Side-chain substitutions in a nanobody against thioredoxin

The nanobody covered a patch of thioredoxin made mostly of loops, bordered by a stretch of helix and part of a strand. This surface offered a methionine and a tryptophan for nonpolar packing, with polar groups nearby for hydrogen bonding.

Target sequence: MSVQVLDRAAFEQKVLAGGDKPVLVDFFATWCGPCKMLHPVIEQVEAETAGSAEVYQVDIDQESDLAAQYGVMSVPTLIVFKNGKPVNQSLGFMPKERVLALIQNS

Starting nanobody sequence: EVQLVESGGGLVQPGRSLTLSCAASGFTVSNYNMGWYRQAPGKQRELVAAIVSGSTLYADSVKGRFTISRDNAKNSIYLQMNSLRPEDTALYYCAARDRYYKSKLYWGQGTQVTVSS

Folding the sequences together gives this model.
Amino acid sequence: MSVQVLDRAAFEQKVLAGGDKPVLVDFFATWCGPCKMLHPVIEQVEAETAGSAEVYQVDIDQESDLAAQYGVMSVPTLIVFKNGKPVNQSLGFMPKERVLALIQNS
Amino acid sequence: EVQLVESGGGLVQPGRSLTLSCAASGFTVSNYNMGWYRQAPGKQRELVAAIVSGSTLYADSVKGRFTISRDNAKNSIYLQMNSLRPEDTALYYCAARDRYYKSKLYWGQGTQVTVSS
């Protein structure tokens, strides 16, 4: 099972229209080495948080306006949303436990 | 000392073009992620365009009209702004971030762009 990569319409439905359940979004690029290292970590986090959080990705080359809207000046950038608003973020590669903490501490 | 100095702002009529420049010192622009932000009166500062390693990013409102570019020989970045609209009126800032994890974001002092008849 792979994490869904969102376009703008799906982002609006799944992230912006979301409720109190945390939504983790990984802003990535296909050329980005640290992003490739993070991808399997993001898949593990999605599997382990099924039911308690939602996990998605945004490709900054396909959705450059979304990346700009959230001030993404590096990749990967992880942002946690609640009620359609960013509530936590972190930059760069991190291991699974740190990603889980980012979601829990939101 | 890291410095970013913007220039090229001014008063222009709708539909015209401007080119903004940002000269960098204290670092090499090719080693940094570089961007242009803008802040209109009463609004939050927003990213307009950026070069993030191998990608260029554009806000939806400027896509197709603005182009960010980098000149490594002059250690500078530019924002070519075509088909300007009154809603593009803002103070425009150059911004830079080292590609290393958790580096801080550096800012210039801004250059004003005013689009009005």
């Amino acid at each position: 099972m792979s994490v869904q990569v969102l376009d703008r319409a799906a982002f609006e439905q799944k992230v912006l229209a979301g409720g109190d359940k945390p939504v983790l979004v990984d802003f990535f690029a296909t050329w980005c080495g640290p992003c490739k290292m993070l991808h399997p970590v993001i898949e593990q986090v999605e599997a382990e948080t099924a039911g308690s959080a939602e996990v998605y990705q945004v490709d900054i080359d396909q959705e450059s306006d979304l990346a700009a809207q959230y001030g993404v000046m590096s990749v990967p950038t992880l942002i946690v949303f609640k009620n359609g608003k960013p509530v936590n973020q972190s930059l760069g590669f991190m291991p699974k436990e740190r990603v889980l903490a980012l979601i829990q501490n939101s | 000392e890291v410095q970013l100095v913007e220039s090229g702002g001014g008063l222009v009529q709708p539909g015209r073009s401007l080119t903004l420049s940002c000269a960098a010192s204290g670092f090499t622009v090719s080693n940094y992620n570089m961007g242009w932000y803008r802040q209109a009166p009463g609004k939050q500062r927003e990213l307009v365009a950026a070069i993030v390693s191998g990608s260029t990013l554009y806000a939806d409102s400027v896509k197709g009209r603005f182009t960010i570019s980098r000149d490594n020989a002059k250690n500078s970045i530019y924002l070519q702004m075509n088909s300007l609209r009154p809603e593009d009126t803002a103070l425009y800032y150059c911004a830079a971030r080292d590609r290393y994890y958790k580096s801080k974001l550096y800012w210039g002092q801004g250059t004003q762009v005013t689009v009005s008849s």

All structures and binding effects described here were computed, and would need confirmation by experiment. Numbering runs sequentially along each chain, without an antibody scheme, and residues belong to the binder unless marked as the target's.

At the start, target M73 lay against framework residues Y37 and L47, V52 of the binding loop CDR2, and L105 of CDR3, while N33 of CDR1 hydrogen-bonded to its backbone. Elsewhere in CDR2, S53 and S55 met target W31, and L57 rested on target I60, S64 and A67. Each design made one substitution in the parent sequence, meaning the best sequence up to that point.

With Y to H at position 58 in place, the binder was predicted to bind worse than the parent sequence. Y58 in CDR2 had only grazed target S64, D65 and A68, yet the histidine variant could not be placed reliably on the target. Such light contacts did not explain the loss. Tyrosine was kept.

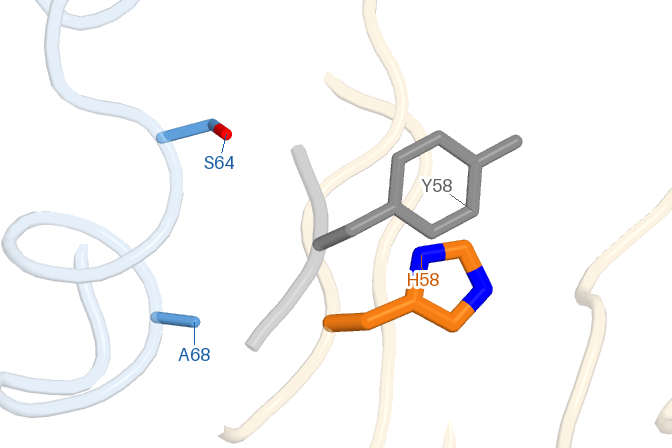
Y to H at position 58 near target S64 and A68, with the old side chain gray, the new one orange and target residues blue. In every panel, a dashed line is a polar contact in that particular model; the text goes by what most predictions agree on, which may be fewer bonds.

Once S to Y at position 55 was considered, binding was expected to decrease. S55 in CDR2 had hydrogen-bonded to target W31 and D61 and lain against target W31 and I60. The variant had no dependable pose. Tyrosine also carries a hydroxyl, but its ring probably held that group too far out to serve the same partners.

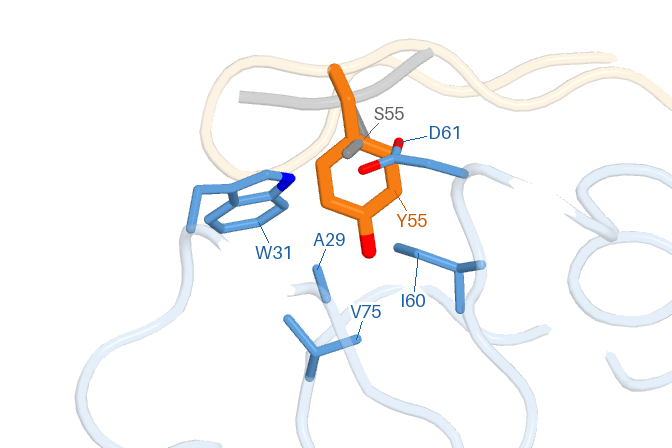
S to Y at position 55, overlaid on the parent pose, with target W31, I60 and D61.

Following K to P at position 102, the binder was predicted to bind far more tightly, and this design became the parent sequence. The CDR3 lysine had brushed target L91, and proline touched target S74 and L91 only lightly. Contacts hardly accounted for so large a gain. Because proline restricts the backbone, it may have held the loop in a shape suited to the target.

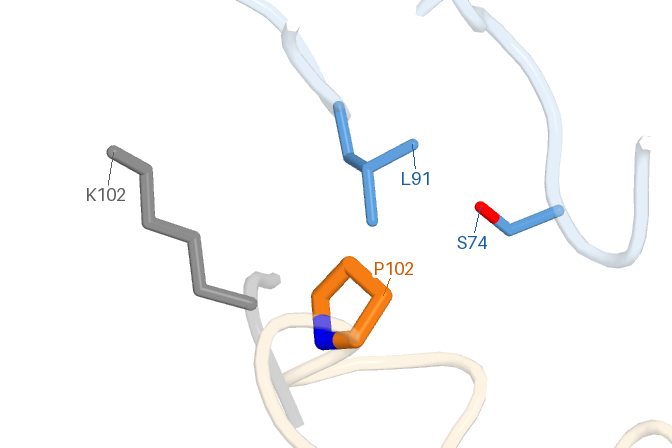
K to P at position 102, with target S74 and L91.

With L to W at position 57, modelled binding was far worse. L57 had fitted against target I60 and S64, where a loop meets the helix, and tryptophan left the complex without a convincing arrangement. Its double ring was probably too large for the space that leucine occupied.

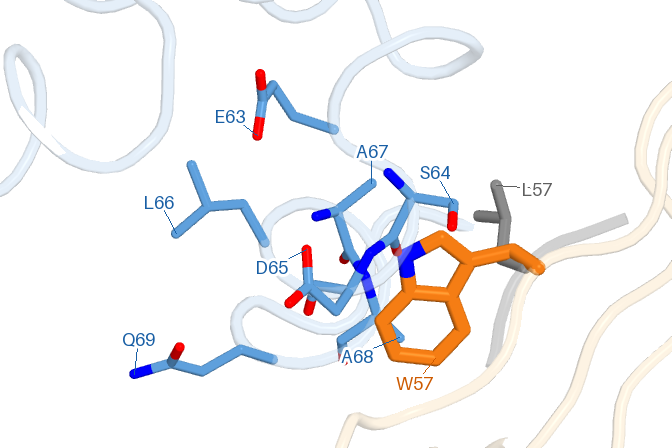
L to W at position 57, overlaid on the parent pose, with target S64, A67 and A68.

For N to H at position 33, affinity was expected to fall below that of the parent sequence. Histidine kept contact with target M73 and reached target S74, while binder A95 also came against the methionine. However, asparagine's hydrogen bond to the target M73 backbone disappeared. The added packing apparently could not repay the loss of a well-placed amide.

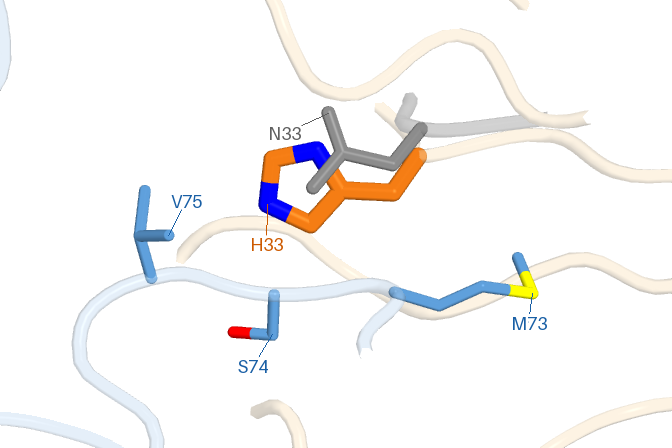
N to H at position 33, with target M73, S74 and V75.

After R to D at position 97, the binder was predicted to hold the target far less tightly. R97 in CDR3 had lain against target M73 and L91, whereas the variant gave no reliable pose. Arginine's long chain can pack on nonpolar groups that aspartate may not reach, although the charge reversal could also have mattered.

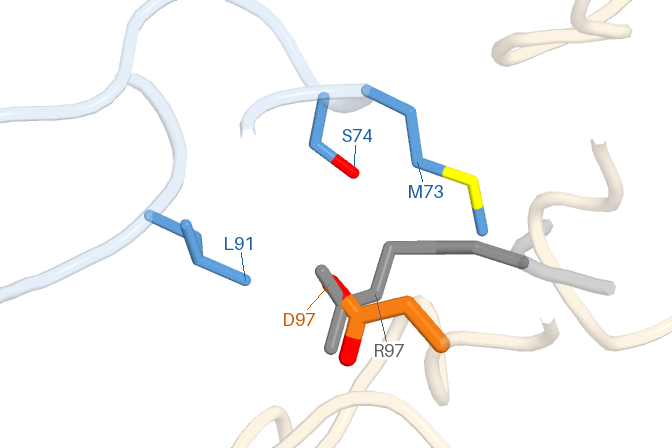
R to D at position 97, with target M73, S74 and L91.

With S to V at position 53 in place, computed binding was worse. Both side chains rested on target W31, so the contacts gave no clear cause. A more hydrophobic residue beside an aromatic ring was no automatic advantage, and serine stayed.

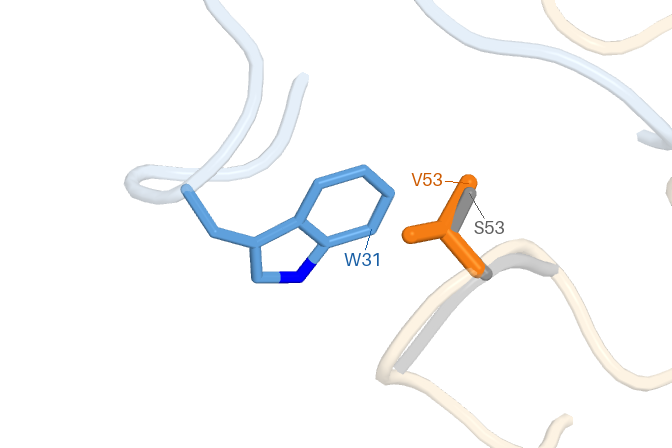
S to V at position 53, with target W31.

Once N to D at position 31 was introduced, binding was expected to increase, and the substitution was carried forward. Neither residue at this CDR1 position made a lasting contact with the target, and nearby N33 lost its packing against target M73. The contacts therefore left the gain unexplained, though the new charge might have acted at a distance or altered the loop.

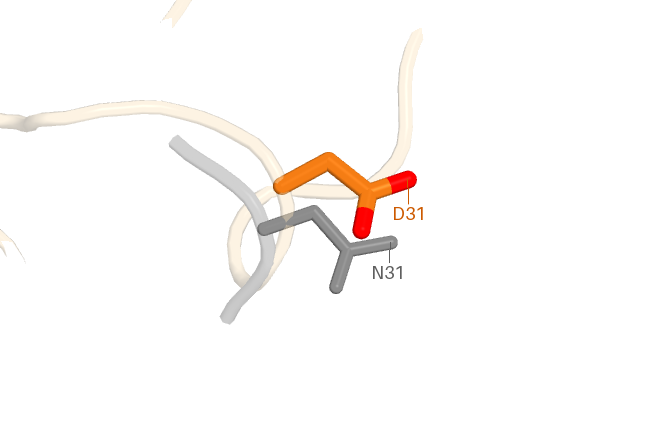
N to D at position 31, with no target residue close enough to be drawn.

Following P to M at position 102, predicted binding was far weaker. In the current parent sequence, proline sat against target L91, but the methionine variant found no well-defined placement. Methionine is ordinarily a reasonable partner for leucine, which suggested that proline supplied shape or rigidity beyond its nonpolar surface.

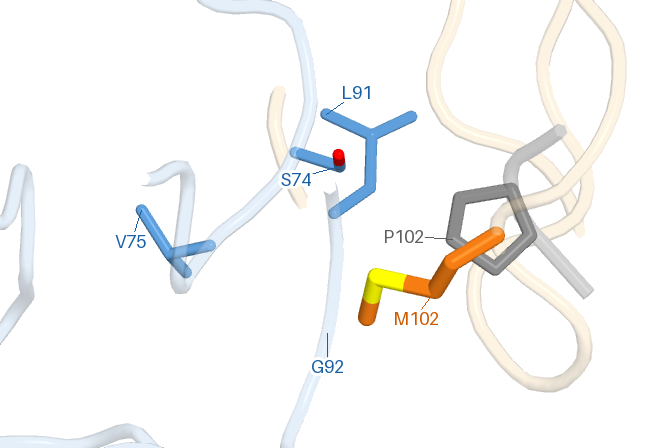
P to M at position 102, with target S74, V75, L91 and G92.

With V to T at position 52, the binder was modelled as binding far worse. V52 had pressed against target M73 and S74, and no trustworthy pose emerged with threonine. The two side chains are nearly the same shape, differing by a hydroxyl in place of a methyl group, so the likely cost was burying a polar group beside the methionine.

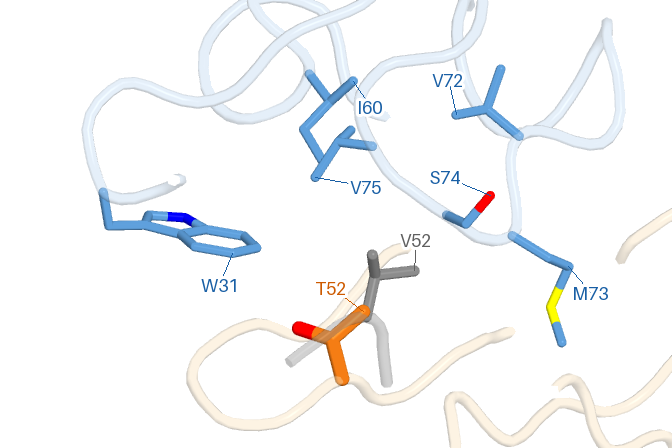
V to T at position 52, overlaid on the parent pose, with target W31, M73 and S74.

When L to K at position 57 was considered, affinity was expected to drop sharply. Leucine had covered target I60, S64 and A67, while the lysine variant could not be positioned with confidence. This largely nonpolar spot probably offered little compensation for removing a charged amine from water.

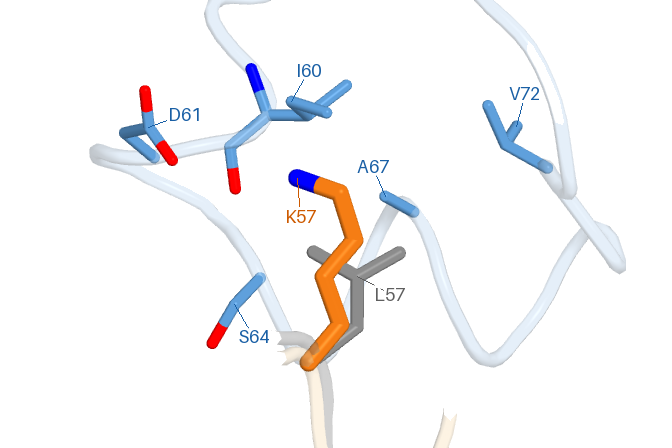
L to K at position 57, overlaid on the parent pose, with target I60, S64 and A67.

Following L to Y at position 57, the binder was predicted to bind much less tightly. Leucine's contacts with target I60, S64 and A67 again gave way to an uncertain pose. Together with tryptophan and lysine, tyrosine suggested that the site needed both moderate size and nonpolar character.

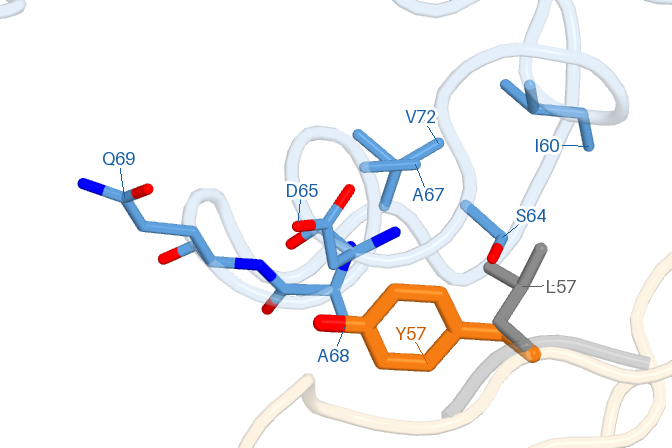
L to Y at position 57, overlaid on the parent pose, with target I60, S64 and A67.

With G to Y at position 35 in place, computed binding was far worse. G35, at the end of CDR1, had been just within reach of target M73, and the variant had no settled binding arrangement. The absence of a side chain may have left room for the methionine that a ring would fill.

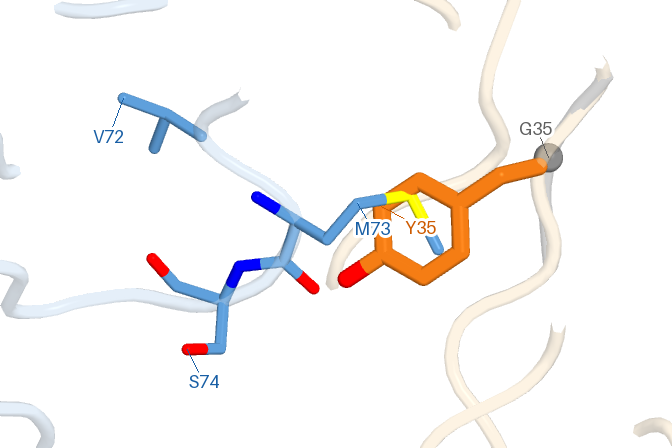
G to Y at position 35, overlaid on the parent pose, with target V72, M73 and S74.

For P to E at position 102, binding was expected to decrease relative to the parent sequence. Glutamate still lay against target L91. N33 regained its packing on target M73, but R97 lost its own. That shift was consistent with CDR3 sitting differently without proline, although the contacts did not show why glutamate cost less than methionine.

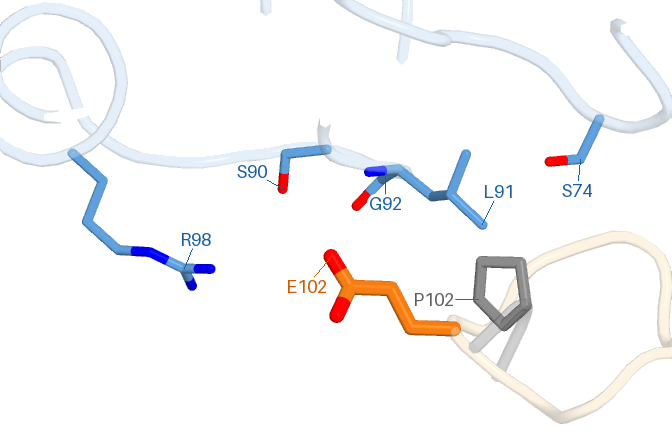
P to E at position 102, with target S74, L91 and R98.

After S to D at position 53, the binder was predicted to bind about as tightly as the parent sequence, which was retained. Aspartate rested on target W31 just as serine had. Set beside the valine result, this suggested that the position accepted small polar residues more readily than a nonpolar one branched close to the backbone.

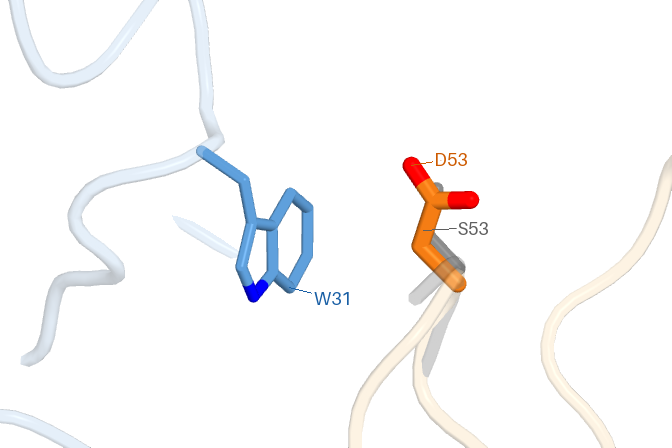
S to D at position 53, with target W31.

With G to F at position 35, modelled binding was much worse. Glycine's faint contact with target M73 was replaced by a complex too uncertain to interpret. Phenylalanine lacks tyrosine's hydroxyl yet fared similarly, pointing to ring bulk as the likely difficulty in both designs.

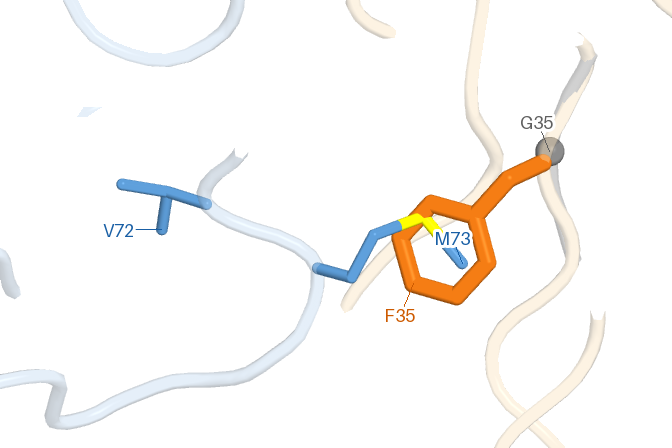
G to F at position 35, overlaid on the parent pose, with target V72 and M73.

Once G to R at position 54 was made, binding was expected to increase, and this design became the parent sequence. Glycine in CDR2 had scarcely reached target W31, whereas arginine packed against it. A long side chain ending in a flat, positively charged group suits tryptophan's electron-rich ring, so the added contact plausibly supplied the gain.

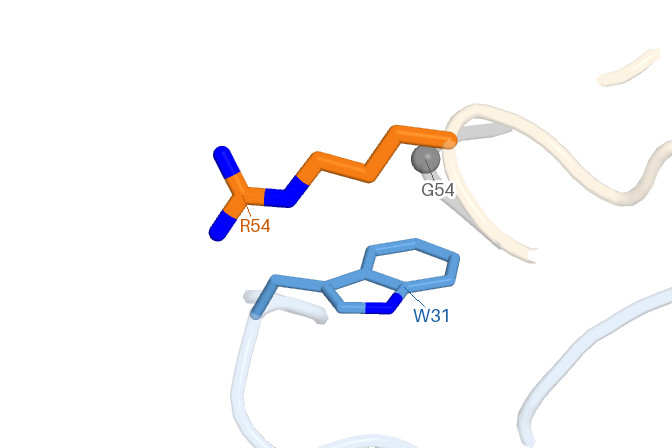
G to R at position 54, with target W31.

Following A to W at position 59, the binder was predicted to bind less tightly. Alanine in CDR2 had only skimmed target A68, while tryptophan lay against target A68 and Q69. The broader contact did not explain the decline, though accommodating the ring may have strained the neighbouring fit. Alanine was kept.

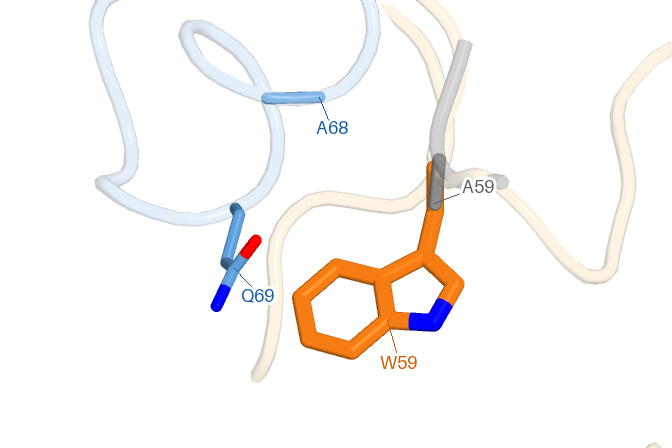
A to W at position 59, with target A68 and Q69.

With S to P at position 55 in place, computed binding was far worse. Serine had hydrogen-bonded to target W31 and D61, and the proline variant yielded no credible placement. Proline has neither a hydroxyl nor a backbone amide hydrogen, and it may also have distorted CDR2. As with tyrosine, loss of the short-range hydrogen bonds was a likely cause.

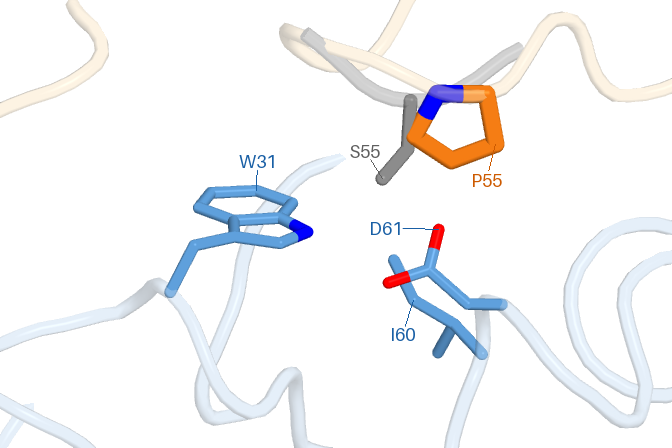
S to P at position 55, overlaid on the parent pose, with target W31, I60 and D61.

The best design overall carried N to D at position 31, G to R at position 54 and K to P at position 102. It was predicted to bind far better than the starting nanobody, and its interface was modelled with confidence.

Final sequence: EVQLVESGGGLVQPGRSLTLSCAASGFTVSDYNMGWYRQAPGKQRELVAAIVSRSTLYADSVKGRFTISRDNAKNSIYLQMNSLRPEDTALYYCAARDRYYPSKLYWGQGTQVTVSS

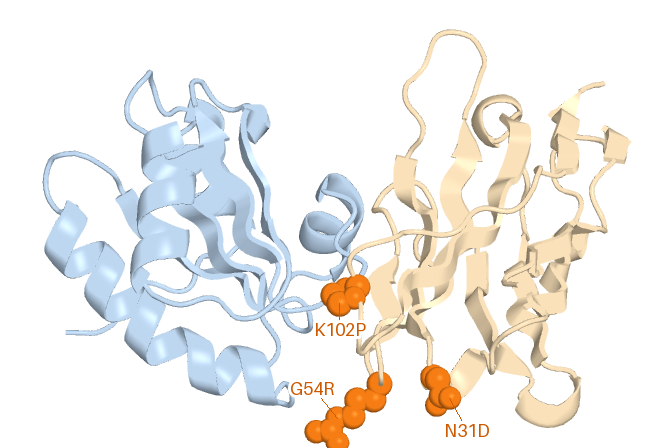
The whole final complex, with the target pale blue, the binder pale orange and the side chains that differ from the start as orange spheres.

The predictions favored a binder that surrounded target M73 with Y37, L47, V52, R97 and L105 and hydrogen-bonded to its backbone through N33. Among those positions that were varied, they preferred an amide at 33, a nonpolar side chain at 52 and the long arginine at 97, with glycine nearby at 35. Around target W31, they favored a small polar residue at 53, arginine at 54 and serine at 55, which also bonded to target D61. Leucine at 57 suited target I60, S64 and A67, and proline at 102 suited the edge by target L91. Aspartate at 31 and tyrosine at 58 were preferred for reasons the contacts did not reveal.

The predictions disfavored aromatic rings at 35, 55, 57 and 59, lysine at 57, a hydroxyl at 52, valine at 53, proline at 55, charge reversal at 97 and flexible replacements for proline at 102. Extra contact alone was a poor guide to predicted affinity, which appeared to depend more on preserving the close fit around the target's methionine and tryptophan.